Reworking a nanobody against a DUF2249 domain protein, round by round

Our target is a DUF2249 domain-containing protein from Roseateles, and the binder is a nanobody. Residues are numbered sequentially along each chain.

Target sequence: MAELCLQGLDDCAAHERLLARFDALPLGHSLDLLAADDPQPLFFQLASARPGQFDWRYLEQGPTLWRVRLLRLAEAPPRPCQESCPCSLRGDR

Starting binder: QVQLVESGGGLVQAGDSLRLSCAASGLLSSFDPVGWFRQAPGREREFVASISNGGRTKYGTDSVKGRFAISRDNAKNTMYLQMNSLKPEDTAVYYCAAASLSSGRLGPIYWGQGTQVTVSS

The two are predicted to dock like this:
């Protein structure tokens, strides 16, 4: 099930959760956002963070239920180190 | 091709007001929605306010509601952000943004270059 319910989340939580869920999407897969209000601010935030990587389509436009389908159009750039030899780091950042 | 140009930023003291302007090179009315974001050093870009062609406004955090007011003047191809009771925490680069909606899909977003707002205590 690829849905994210935004009701009850503050703006920071909604943004962080959307970004985490979007980044986990495979290419060509979609995530439906469900909200009681137009989630339009999240479009701007995602477009700033992941330009050109998604399609944003309203499937339901209120007044009491808003549904947006996010389609993942592009993957992140190729990872620099990913074999069984990770960019080995200690436990700190 | 659309260009957005912010103006009205500057250095002010806490409690002061500023009015930011965002001028569009094309018809502002062809965009829905339009809005303002801000970014402080070391932080992610934060939603401040947006306004639709129908005049419906949305505001970001509770700290912005009641102090900031967004408006648009389609005849002048300009949108505004009135910022009252400014606090040092409002210090950031402010960006205007615009997108178009066609057949239920939001098109690419256009960003301005940003205008610096600095609020000293």

Everything here is computed, not measured: a structure prediction model builds each complex, and how it scores the interface decides whether an edit is said to help or hurt.

In the first round we take the starting design and make K58V/A97W/R105W. Bearing these substitutions, the binder is predicted to bind the target less strongly. K58 sits in CDR2, A97 and R105 in CDR3. The model cannot place either version reliably on the target, so there are no contacts to compare. What we do know is that two positive charges disappear and two bulky aromatic rings arrive. Losing the charges may hurt, since the target has many acidic residues, but that is a guess. The starting design remains the running best.

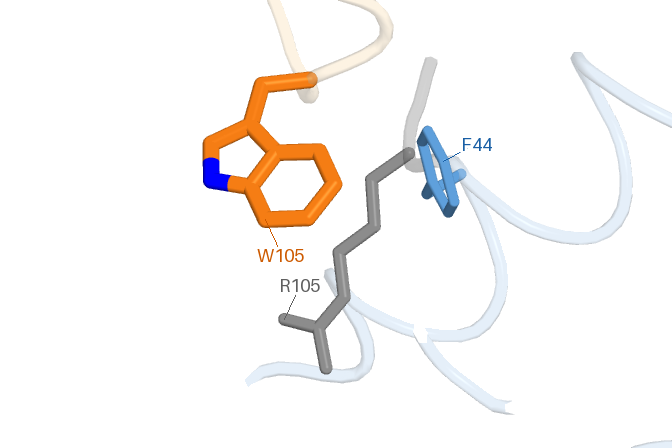
R105W, with the old side chain in gray, the new one in orange and target residue F44 in blue; the old binder is laid onto the new pose. The close-ups each come from a single predicted structure, whose polar contacts are dashed; a bond that most other predictions lack is treated as absent in the text.

The next round goes back to the starting design and makes A97K/G104M, both in CDR3. The binder is altered by this pair, and its predicted grip on the target is thereby loosened. A97 gains a long, positively charged side chain, and G104, which has no side chain at all, gains a long, flexible, greasy one. Again neither version has a dependable pose, so the contacts cannot tell us which change matters. Neither edit is kept.

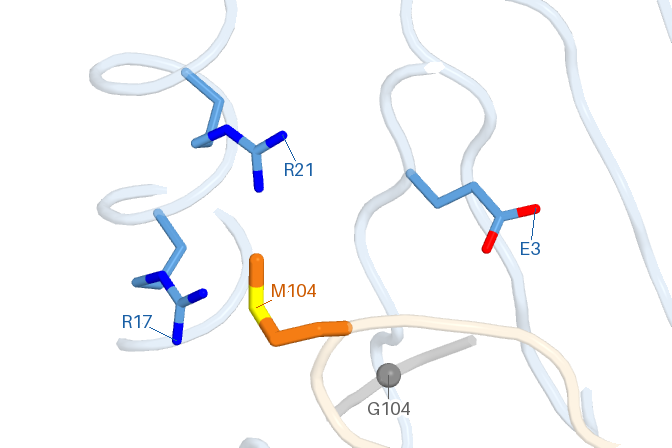
G104M beside target residues E3, R17 and R21, with the old binder laid onto the new pose.

Now R56N/G104Y/I109W, one edit in CDR2 and two in CDR3. Where these three are made, this binder's predicted affinity slips. R56 gives up its positive charge for a neutral amide, G104 takes on a phenol ring, and I109 swaps a compact greasy side chain for a much larger aromatic one. Without a trustworthy placement before or after, the drop can't be pinned on any of them. The starting design stays the running best.

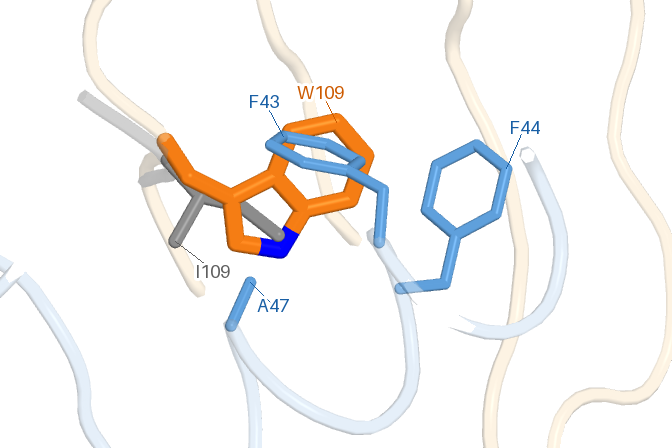
I109W beside target residues F43, F44 and A47, with the old binder laid onto the new pose.

Next comes S50T/L106K, in CDR2 and CDR3. When you put this pair into the binder, predicted affinity for the target falls. S50T is a mild edit: it adds a methyl group and keeps the hydroxyl. L106K is harsher, trading a greasy side chain for a charged one. If L106 is meant to be buried, that charge would be costly, but no reliable pose exists to confirm it. We carry nothing forward.

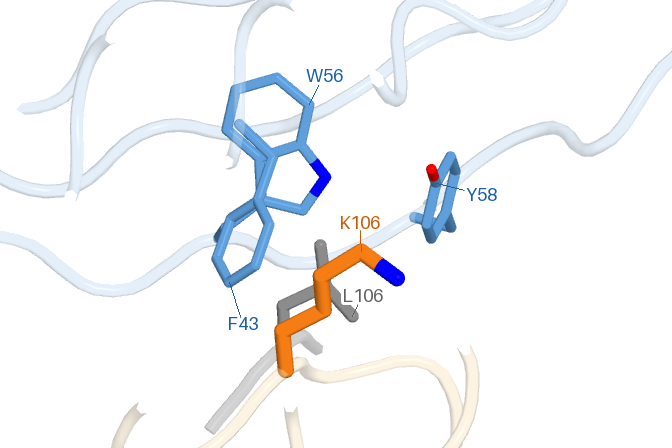
L106K beside target residues F43, W56 and Y58, with the old binder laid onto the new pose.

The following round makes A98P/I109T in CDR3. The pair probably impairs binding, by the model's reckoning. Proline restricts the backbone, which could change the shape of the loop, while I109T replaces a greasy side chain with a smaller, more polar one. Either might be to blame. The interface is still unresolved in both versions, so we leave it there, and the starting design goes on as the running best.

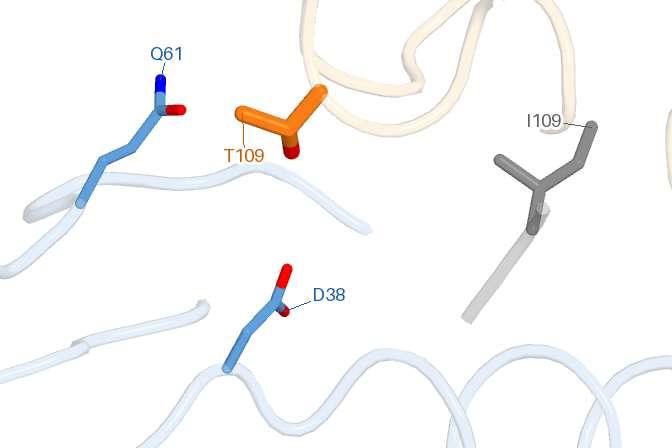
I109T beside target residues D38 and Q61, with the old binder laid onto the new pose.

Then A99K/R105S, also in CDR3. Our model estimates that this pair diminishes binding. A positive charge appears at 99 and another vanishes at 105, so the loop's net charge is unchanged while its position moves. Perhaps where the charge sits matters more than the total, though the model offers no settled contacts for either version. Both edits are dropped.

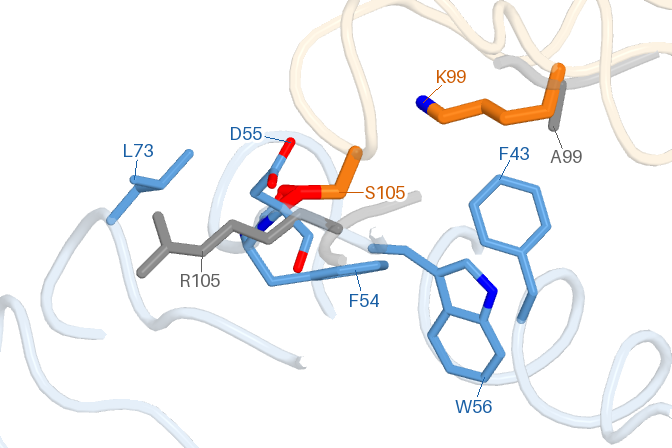
R105S and A99K beside target residues F43, F54, D55, W56 and L73, with the old binder laid onto the new pose.

Still in CDR3, we try L106T/G107L/I109F. Bearing these substitutions, the binder is predicted to bind the target less strongly than the running best. L106 becomes smaller and more polar, G107 gains a greasy side chain and probably loses some backbone freedom, and I109 becomes aromatic. With three edits at once and no dependable pose, the cause stays open. The starting design holds its place.

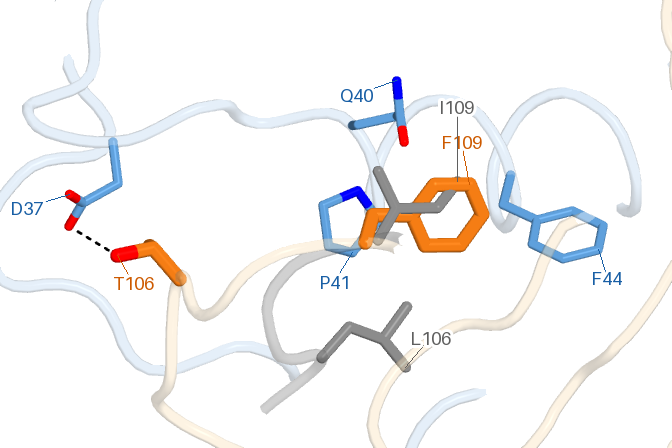
L106T and I109F beside target residues D37, Q40, P41 and F44, with the old binder laid onto the new pose.

The next round is R56S/L106F. The binder is altered in CDR2 and CDR3, and its predicted grip is thereby loosened. R56S removes a long, charged side chain and leaves a short, polar one. L106F stays greasy but turns a branched side chain into a flat ring. The contacts are no help, because neither version is placed with confidence. Neither edit goes forward.

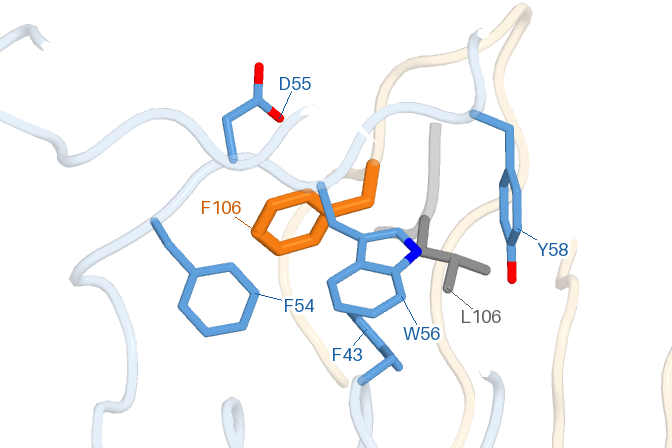
L106F beside target residues F43, F54, D55, W56 and Y58.

This round makes D32Y/P33L in CDR1 and S103G in CDR3. Where these are made, this binder's affinity climbs, and the predicted gain is large. The model now gives contacts to discuss. Y32 hydrogen-bonds to the target's D38 and lies against its Y58. L33 nestles against Q40, F43 and F44. G103 only grazes R57. A plausible reading is that a ring and a greasy side chain suit this aromatic surface better than an aspartate and a proline did, but the three edits come together, so none can claim the gain alone. All three are carried forward in a new running best.

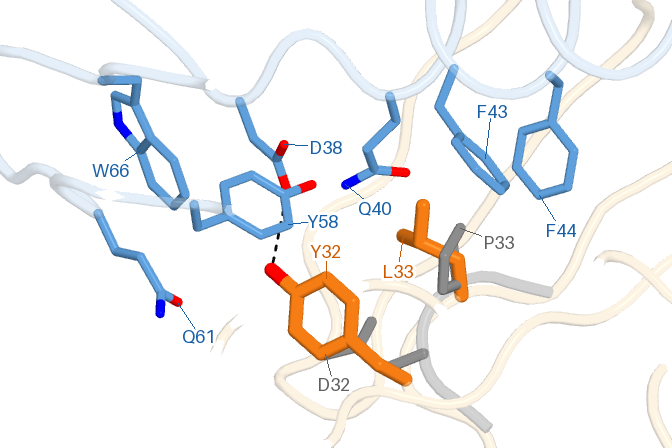
P33L and D32Y beside target residues D38, Q40, F43, F44, Y58, Q61 and W66, with the old binder laid onto the new pose.

On that design we make R56S/S102R. When you put this pair into the binder, predicted affinity for the target rises. The contacts make this a puzzle. R56, in CDR2, had a salt bridge with the target's D37, and S56 loses it. The backbone hydrogen bond from position 56 to Q40 survives, and the serine side chain adds its own bond to Q40. R102, in CDR3, has no lasting contact, just like S102 before it. Elsewhere, the binder's framework F37 now rests against Q45. These small gains don't obviously outweigh a lost salt bridge, so the improvement is only partly explained. Both edits stay.

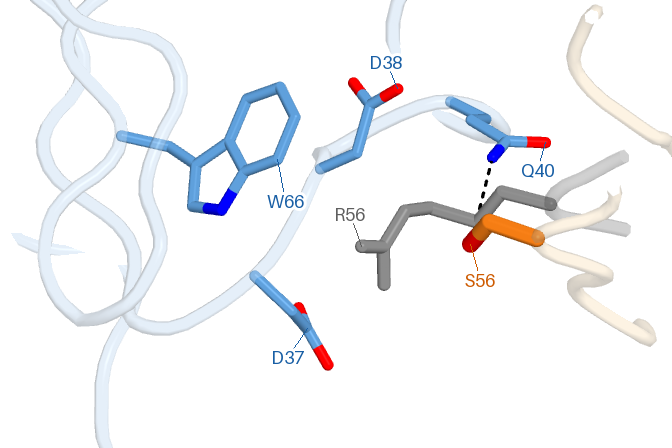
R56S beside target residues D37, D38, Q40 and W66.

Next, S52D/I109F, in CDR2 and CDR3. The pair probably impairs binding, and the predicted loss is large. F109 touches the same target residues as I109 did: F43, F44 and A47. S52 had only a light touch on Q40, and D52 has none. The bigger change is that the whole pose shifts. Y32 loses both its hydrogen bond to D38 and its contact with Y58, and the backbone of S56 lets go of Q40. That likely accounts for much of the loss, though we can't say which edit causes the shift. The running best is unchanged.

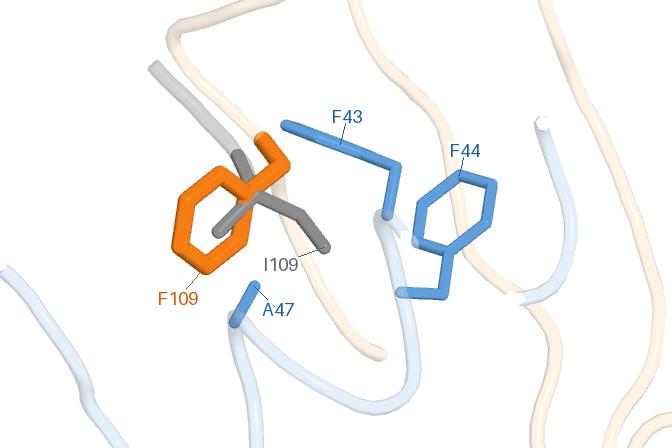
I109F beside target residues F43, F44 and A47.

Now V34P in CDR1 with L106E in CDR3. Our model estimates that this pair greatly diminishes binding. In the running best, V34 just brushes F44, while L106 sits against F43, W56 and Y58 and shares a backbone-to-backbone hydrogen bond with W56. After the edits, the model can no longer place the binder reliably. A negative charge among those aromatic residues is a likely problem, but the proline may contribute too. We go back to the running best.

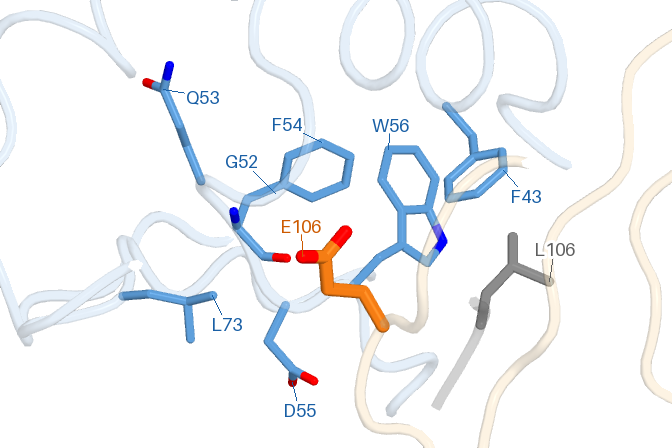
L106E beside target residues F43, G52, Q53, F54, D55, W56 and L73, with the variant laid onto the earlier design's pose.

The next pair is Y32S/I51V, in CDR1 and CDR2. Bearing these substitutions, the binder is predicted to bind the target far less strongly. Y32 had its hydrogen bond to D38 and its contact with Y58; S32 has neither. I51 merely skimmed Q40, and V51 misses it. The side chain of S56 also loses its bond to Q40. Serine has no ring to lay against Y58, which probably matters more than trimming one carbon at 51, but the round doesn't separate them. Neither is kept.

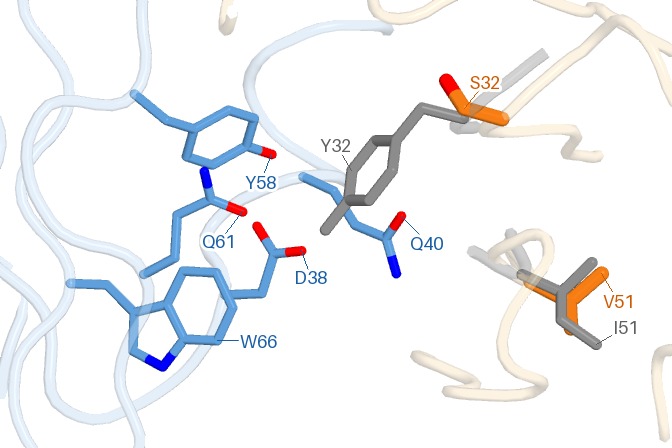
Y32S and I51V beside target residues D38, Q40, Y58, Q61 and W66.

Three CDR3 edits follow: A97L/L101M/L106F. The binder is altered, and its predicted grip is thereby loosened by a wide margin. Before, A97 rests against F44, L101 against Y58, and L106 against F43, W56 and Y58. Afterwards no dependable pose remains. All three newcomers are greasy, so lost greasiness isn't the explanation. Shape and size may be, since the loop already fits closely here. The running best carries on without them.

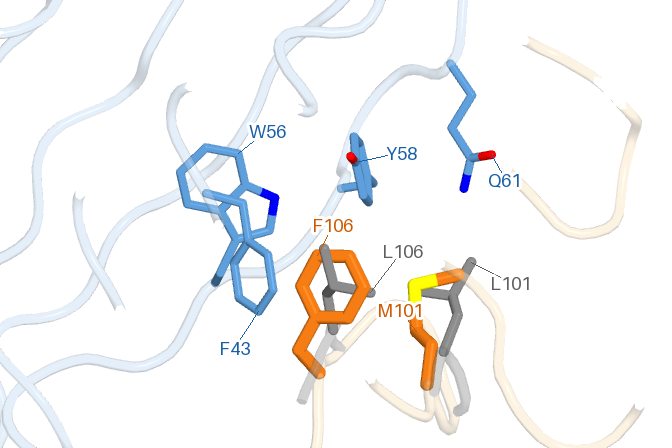
L106F and L101M beside target residues F43, W56, Y58 and Q61.

Then G35I/A99Q/L106I, spanning CDR1 and CDR3. Where these are made, this binder's predicted affinity slips badly. G35 only grazes F44, A99 lies against F43, and L106 holds its usual place by F43, W56 and Y58. The edited version again has no trustworthy pose. Both G35I and A99Q add bulk where there was little, which may crowd the interface, while isoleucine merely branches differently from leucine. No single edit can be blamed, and none is kept.

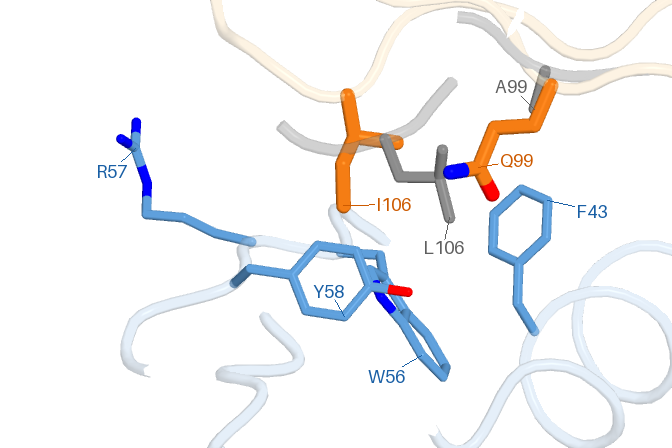
L106I and A99Q beside target residues F43, W56, R57 and Y58, with the variant laid onto the earlier design's pose.

The next round is Y32D/S56R, in CDR1 and CDR2, returning both positions to their starting residues. When you put this pair into the binder, predicted affinity for the target falls sharply. D32 loses the bond to D38 and the contact with Y58, and R56 loses both hydrogen bonds to Q40. Nearby, L33 comes away from F43, and F47 and S50 come away from F44. Aspartate has no ring, and it would bring a negative charge towards the target's own D38, so its failure here is unsurprising. The share owed to S56R is unknown. The running best stands.

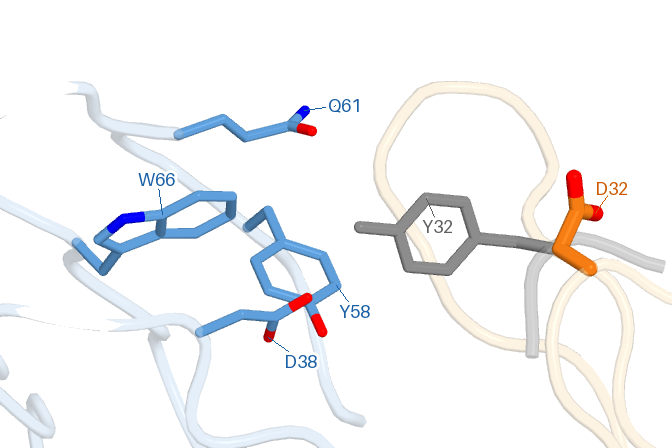
Y32D beside target residues D38, Y58, Q61 and W66.

Now L28T in CDR1 with G104V in CDR3. The pair probably improves binding, in the model's judgment. Position 28 has no lasting target contact before or after. G104 starts with a backbone-to-backbone hydrogen bond to Y58; V104 keeps it and adds a side chain that rests against R57. Framework F47 loses its contact with F44, so it isn't all gain. The new valine contact is the likeliest reason, but L28T comes along with it. Both edits join the running best.

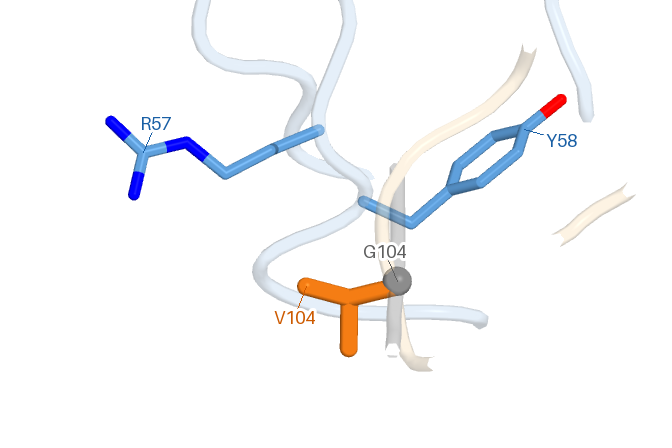
G104V beside target residues R57 and Y58.

The following round makes L33T/S52Q, in CDR1 and CDR2. Our model estimates that this pair greatly diminishes binding. T33 gains a hydrogen bond to Q40 and still touches Q40 and F44, but it loses F43. Q52 grazes Q40, just as S52 did. The pose shifts: Y32 leaves Y58 for Q40, F47 leaves P41, and S50 loses its bond to Q40. In return, F37 reaches S48 and K58 reaches D11. Threonine is smaller and more polar than leucine, so it probably fills the greasy patch less well. Both edits are dropped.

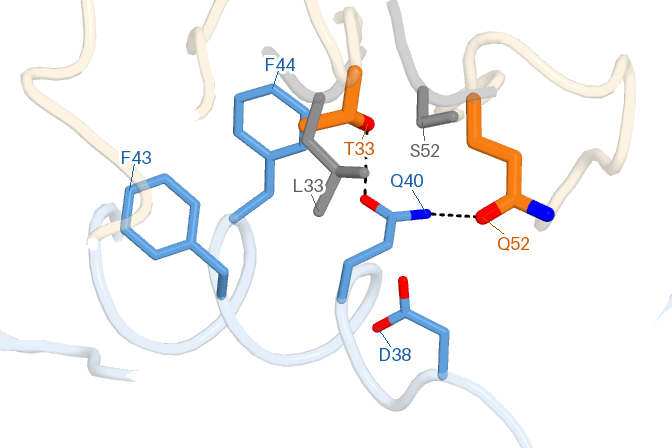
L33T and S52Q beside target residues D38, Q40, F43 and F44.

That was the last round. The best design overall is the one from the L28T/G104V round. It also carries D32Y, P33L, S103G, R56S and S102R, and it is predicted to bind far better than the start. The model is moderately confident in its pose.

Final binder: QVQLVESGGGLVQAGDSLRLSCAASGLTSSFYLVGWFRQAPGREREFVASISNGGSTKYGTDSVKGRFAISRDNAKNTMYLQMNSLKPEDTAVYYCAAASLRGVRLGPIYWGQGTQVTVSS

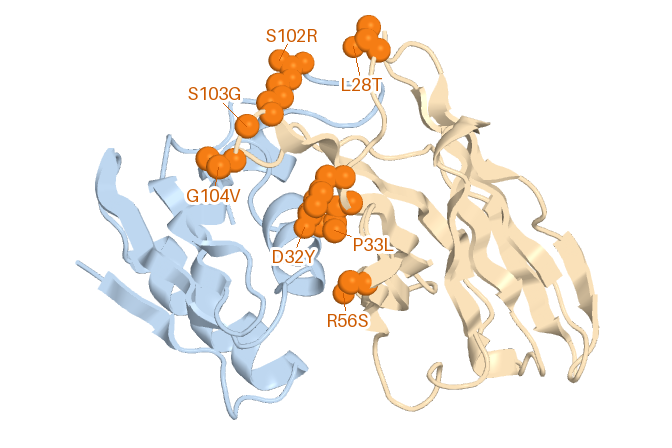
The whole final complex, with the target in pale blue, the binder in pale orange, and the side chains that differ from the start as orange spheres.

So what does this target want from a binder? The predictions favor a greasy, closely fitted centre with polar and charged contacts around it. In CDR1, they favor tyrosine at 32, beside the target's D38 and Y58; serine and aspartate both do much worse, each alongside another edit. At 33 they favor leucine, against Q40, F43 and F44, over the threonine tried with S52Q.

In CDR3, L106 is the centrepiece, against F43, W56 and Y58. Lysine, threonine, glutamate, phenylalanine and isoleucine all come out worse there, always with other edits, so being greasy doesn't seem to be enough. I109, against F43, F44 and A47, also loses in every swap tried, again never alone. Small alanines at 97 and 99 sit against F44 and F43, and every larger replacement came in a losing round. At 104, valine does well where methionine and tyrosine didn't, though those two were tried before the pose was settled.

For charge, keep K58, which pairs with D37 in the final model, and R105, which pairs with D55; rounds that removed them did worse. At 56, the evidence leans towards serine, which bonds to Q40 through its backbone, but its one success came with S102R. What to avoid, as far as these predictions go, is negative charge facing D38, charge in the aromatic patch, and extra bulk where the loop already fits closely.